An arginine on a β-strand, with more arginines on the loop beside it, gave this site a strongly positive edge next to a largely hydrophobic helix. The target was the transcriptional regulator GutM from Nissabacter sp. SGAir0207, possibly just one domain of it, and the binder was an 81-residue miniprotein.

Target sequence: MLAWLGQIGLGWLQIRRFNRALSTLAAQGRVGIGRAGGRFAPRVVVAVSLDEDDRVNGSFMLRGLTVFAQPRPLTEVMGLPLAQIDPPSLFPHHPALSDALALAILNKR

Starting binder: PFFDHLFHFVKLNNNNKETTISTLKGMVAIMAEDGPSEELIEIAERAAEAIESTDDPEEIADIAEDAMDELEDTWLEYLAN

This is the structural model for those sequences.
């Protein structure tokens, strides 16, 4: 009982944290979001914001390594034009992160 | 990644259908405040029905994990569009 309520409460806090980070990106551009991972790889969410010239002017990733994981910027994509983002080349050793980024930029076409 | 702790919690309690179904419904309650409530509810109800039709704890955990992934994907797609 108490453990279940704690788990639900932590989930609610994570959603609030994510929405806050997403609002920051939405304030500065068009936002793309991608999710990847699963049973065999850590689940990860990537969000990016694009300016009027289709360059990345904001980014973060959220990986579920801990219940208090904080969104972290993706410095590798900052400032890049959308057309020059090649997720497998940027993250060759992190397939879930690469896939999440690919989905985030695909959703903005 | 918002609910990875719930994924783990469900796997630890896979012999308890009620707890598993309640966890899925709790996720919908959190997400529906700012999301596509009809689609999220349908996913949880379909998963609950499938969970009720089996007594295999491993199958219960698999159904729940797939539903949780579907819930997160559906919610994020809504936010992105």

All structures and binding effects described here were computed, and none was measured. Initially, the binder's N-terminal loop and helices 1 and 2 lay against the target's helix, while helix 4 presented acidic side chains to target R35, R39 and R43. Each candidate was built on the incumbent, the best design up to that point, and compared with it.

The first candidate combined D4S and E72Q. Binder D4 had rested against target G64, and E72 had formed a salt bridge with target R35. The pair was predicted to be strongly deleterious, and the model could not place the binder reliably. Both mutations removed negative charge near a positive surface, a plausible cause, though their effects could not be separated.

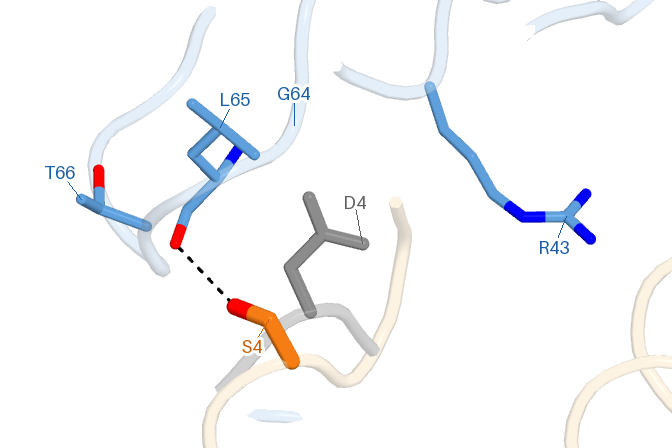
D4S near target R43, G64, L65 and T66, with the old side chain in gray, the new one in orange and target residues in blue. Dashes in these pictures mark polar contacts in a single prediction; the text goes by what most predictions agree on, which may be fewer bonds.

Next came D73T and W75Y in helix 4, where D73 had paired with target R35 and W75 had lain against target I15 and F18. This candidate was predicted to bind more tightly and became the incumbent. T73 only grazed R35, while Y75 kept the I15 contact and hydrogen-bonded to target N19. Binder D34 also gained a hydrogen bond to N19, and binder L79 reached F18. Tyrosine may have suited this spot by offering a ring to the isoleucine and a hydroxyl to the amide, but neither mutation was tested alone.

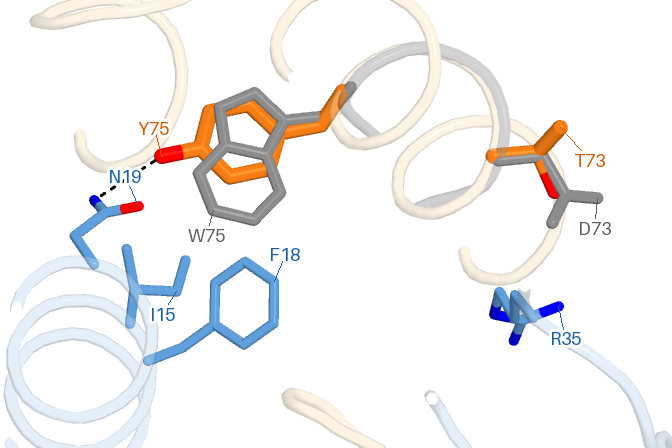
W75Y and D73T with target I15, F18, N19 and R35.

F2Y was tried with S22G. Binder F2 had nestled among target I15, F18 and L62, and S22, in helix 2, had touched target W4. By the model, the result was much less likely to bind, and no dependable pose emerged. A hydroxyl could have been costly in that greasy pocket, or glycine could have loosened the helix.

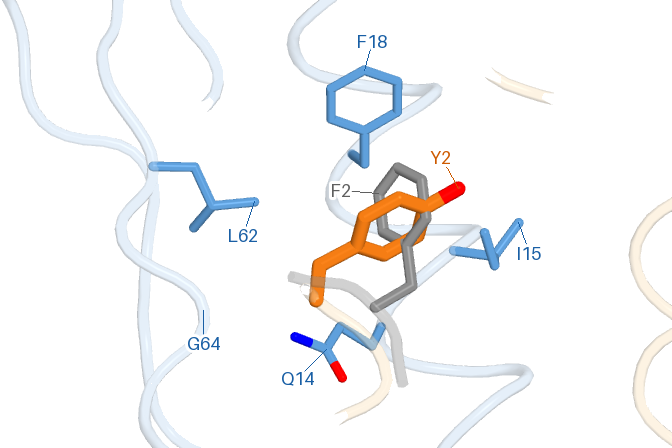
F2Y with target Q14, I15, F18, L62 and G64.

L76V shortened a helix 4 side chain that had touched target F18, I33, R35 and V45. The modelled interface improved, and the mutation was carried forward alongside D73T and W75Y. V76 sat against the target strand at I33, G34 and R35. Binder T73 now hydrogen-bonded to R35, P1 touched R35 and F2 reached target V45, although binder L79 and A80 lost their contacts with target L22 and I33, respectively. The smaller side chain perhaps let the helix settle more snugly against the strand.

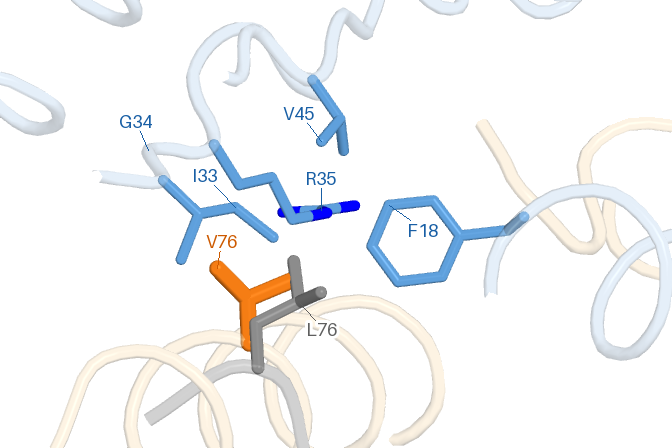
L76V with target F18, I33, G34, R35 and V45.

E72G removed the helix 4 side chain that had leaned on target R35 and formed a salt bridge with it. Predicted binding became much weaker, with no trustworthy placement of the binder. Losing the charge pair was the likely reason, though glycine's poor helix propensity could have added to it.

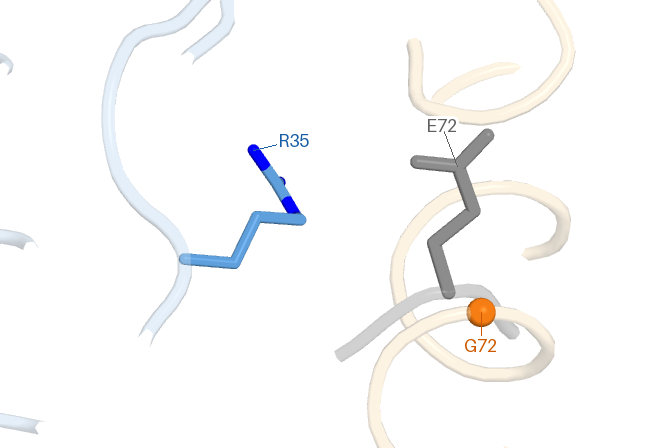
E72G beside target R35.

Another candidate paired D4E with I30R. Binder D4 had touched target G64, while I30, in helix 2, had covered target I8, G11, W12 and I15. The modelled interface deteriorated sharply. E4 kept G64 and gained a salt bridge to target R43, but R30 held only I8 and W12. Putting a charge on a hydrophobic patch looked the more probable culprit, although the pairing left that unproven.

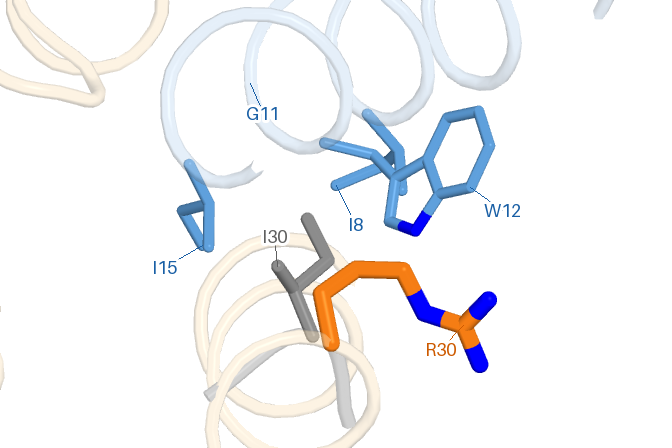
I30R with target I8, G11, W12 and I15.

Y75I replaced the binder tyrosine that had contacted target I15 and hydrogen-bonded to N19. The change was predicted to be highly deleterious and left the binding mode uncertain. Since both tryptophan and tyrosine had supported an interface here, the position seemed to need the reach of an aromatic ring, with isoleucine also unable to supply the hydrogen bond.

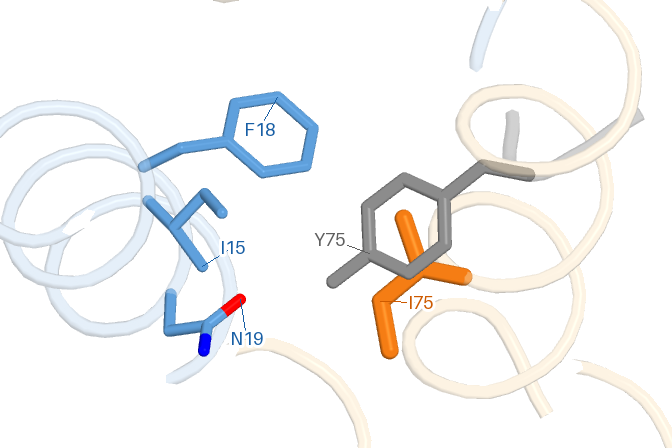
Y75I with target I15, F18 and N19.

E65K reversed a charge in helix 4, where the glutamate had formed salt bridges with target R39 and R43. The model rated this candidate far less likely to bind. K65 ended up close to the similarly charged R43, and binder F7 lost its contact with that arginine, while binder D4 came away from target G64. Attraction had presumably turned into repulsion.

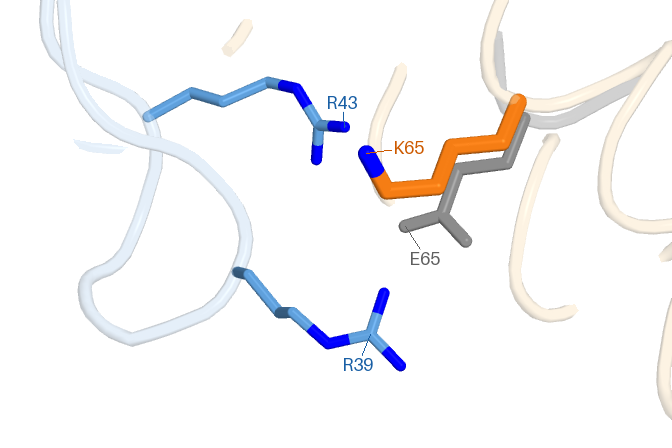
E65K with target R39 and R43.

F3M and D4P altered the junction of the N-terminal loop and helix 1. Binder F3 had lain on target G11 and I15, and D4 on target G64. Together they were predicted to weaken binding greatly, and the model settled on no clear pose. Methionine may have covered the flat surface at G11 less well than a ring, or proline may have constrained the backbone unfavorably.

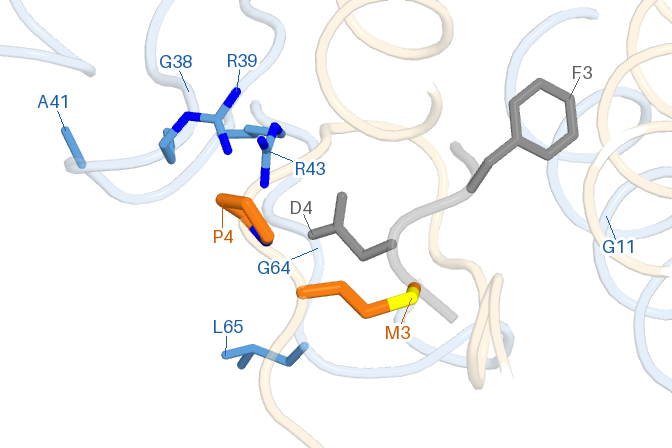
D4P and F3M, overlaid on the earlier design's pose, with target G11, G38, R39, A41, R43, G64 and L65.

H5K changed a helix 1 histidine that had hydrogen-bonded to the backbone of target Q7 and G11 while touching Q7 and L10. A large deterioration of the modelled interface followed, and the binder's position became unreliable. A flexible lysine probably could not reproduce the geometry of the compact imidazole ring against the target helix.

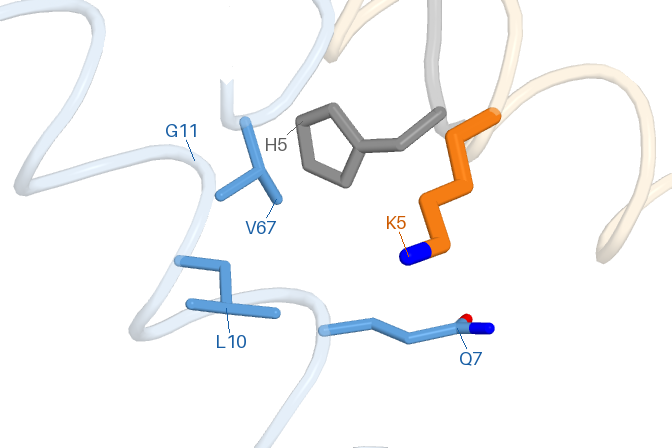
H5K with target Q7, L10, G11 and V67.

F3S came with T23L. Binder F3 had covered target G11 and I15, and T23, in helix 2, had hydrogen-bonded to target W4. This candidate was predicted to bind far more weakly. S3 made no lasting contact, and L23 touched target W4 and I8 without the hydrogen bond. Binder S22 also lost W4, and I30 lost G11. Either the missing ring or the missing hydroxyl could have been responsible, and a new salt bridge from binder D4 to target R43 did not compensate.

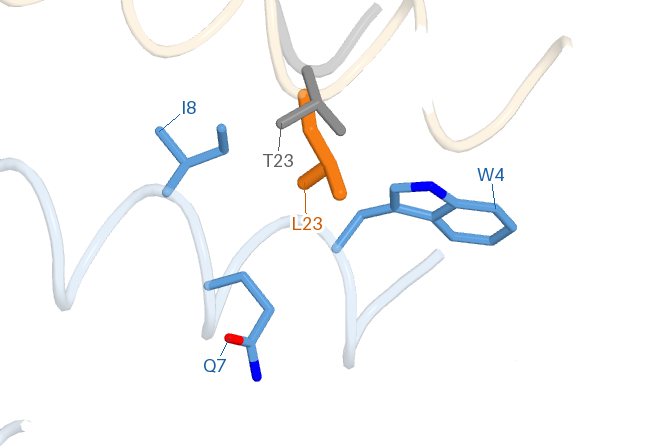
T23L with target W4, Q7 and I8.

D66E lengthened a helix 4 acid that had paired with target R39. It was predicted to be neutral, so the incumbent stayed. E66 had no persistent partner on the target, suggesting that this salt bridge was dispensable, perhaps because binder D62 and E65 also served R39.

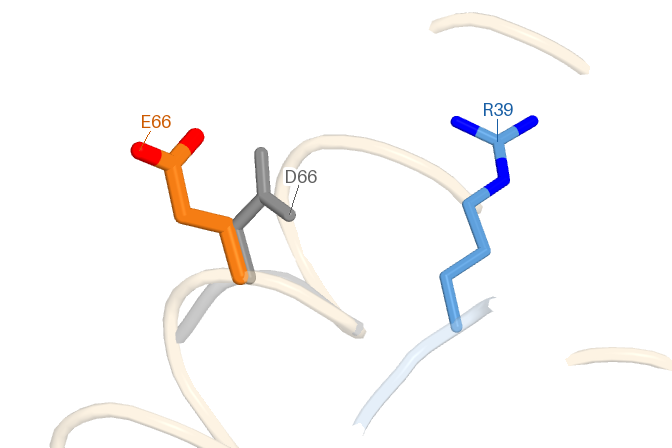
D66E beside target R39.

F2M was then combined with E65K. Binder F2 had been surrounded by target I15, F18, V45 and L62, and E65 had bridged target R39 and R43. The combination was much less likely to bind, by the model, and gave no credible pose. E65K alone had already carried a heavy predicted cost, so little could be concluded about methionine at position 2.

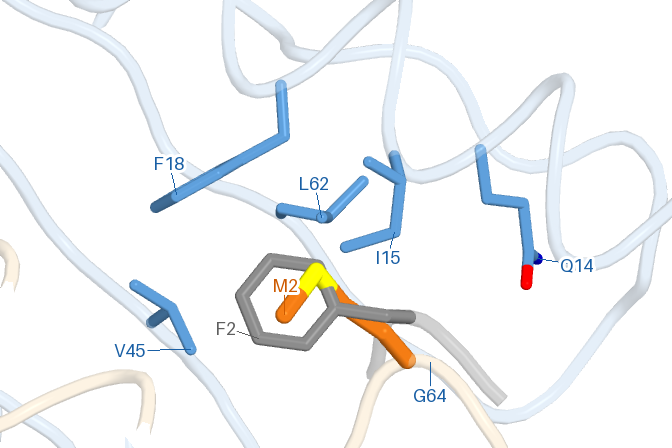
F2M with target Q14, I15, F18, V45, L62 and G64.

F7M exchanged a helix 1 ring that had rested on target R43. Predicted binding was essentially unchanged, and the mutation was not kept. M7 made no consistent target contact, while binder P1 picked up target R63 and binder L6 picked up target I8. The ring's contact was probably peripheral, or else offset by these gains.

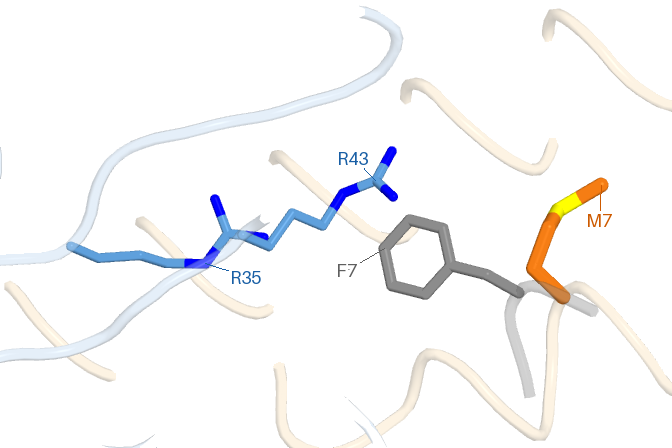
F7M with target R35 and R43.

E72A returned to the binder glutamate paired with target R35. Its predicted effect was severely deleterious, again without a well-defined complex. Alanine favors helices, so glycine's flexibility could hardly have been the whole explanation earlier. The shared loss of the acidic side chain fitted both results better.

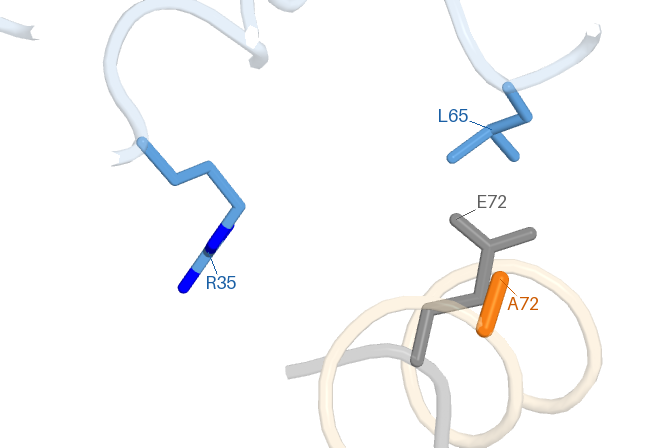
E72A with target R35 and L65.

D62R and E72K made two helix 4 acids basic, where binder D62 had paired with target R39 and E72 with target R35. The candidate was predicted to bind much more weakly, and no convincing pose was found. Positive charges facing arginines were likely unfavorable, but losing E72 could have sufficed, leaving the role of D62 unresolved.

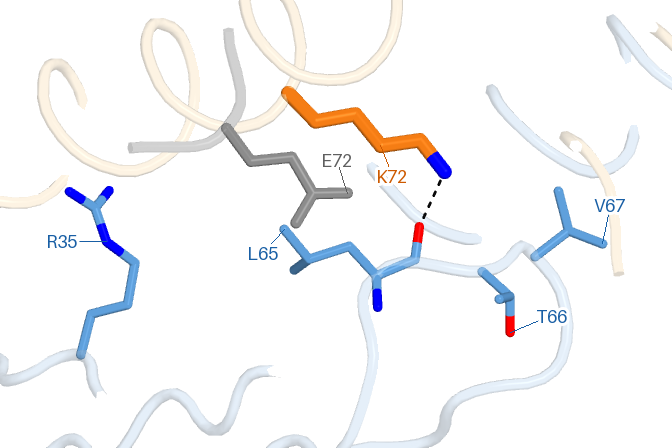
E72K with target R35, L65, T66 and V67.

H5S put a small polar residue in place of the binder histidine that had touched target L10 and bonded to the backbone of Q7 and G11. The modelled interface deteriorated drastically, to the point that no pose could be trusted. With lysine faring similarly, polarity alone seemed insufficient, and the ring's shape and hydrogen-bonding geometry probably mattered.

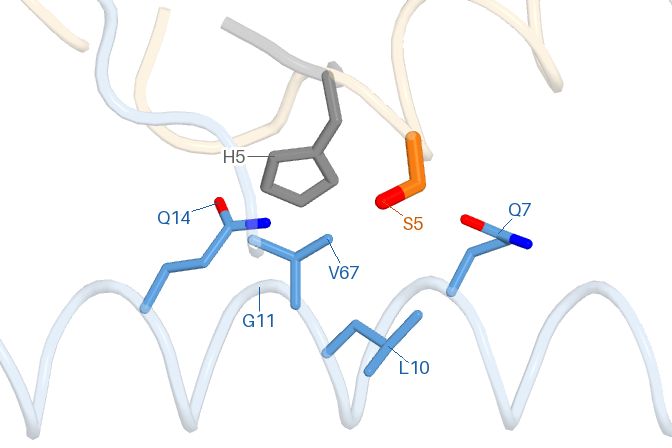
H5S with target Q7, L10, G11, Q14 and V67.

The best design overall carried D73T, W75Y and L76V. It was predicted to bind much more tightly than the starting binder, with a confidently modelled interface.

Final binder: PFFDHLFHFVKLNNNNKETTISTLKGMVAIMAEDGPSEELIEIAERAAEAIESTDDPEEIADIAEDAMDELETTYVEYLAN

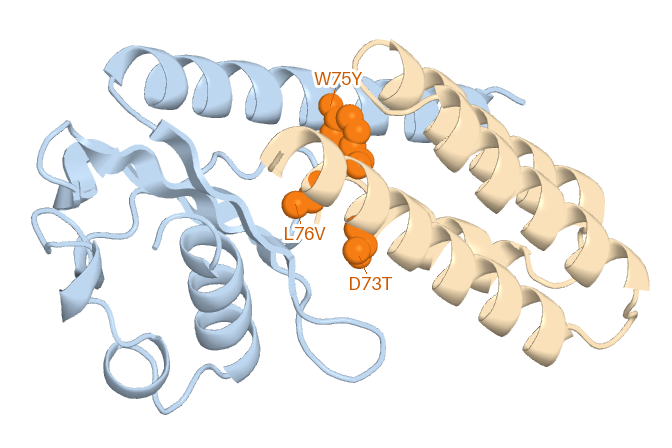
The final complex, with the target in pale blue, the binder in pale orange and side chains that differ from the start as orange spheres.

For this target, the predictions favored acids facing the arginines, most clearly binder E72 against target R35 and binder E65 between target R39 and R43. They also favored histidine at binder position 5 against the target helix, an aromatic at 75 (tyrosine could reach both target I15 and N19), and a compact valine at 76 against the strand. Threonine at 73 fitted that arrangement, while positions 7 and 66 tolerated the conservative changes tried.

Binder F2, F3 and I30 covered the hydrophobic surface around target I15, and T23 hydrogen-bonded to target W4. These looked worth keeping, although they were only ever changed alongside other residues. The predictions argued against positive charge opposite the arginines and against removing the acid at 72 or the rings at 5 and 75, and more tentatively against polar side chains on the hydrophobic patch.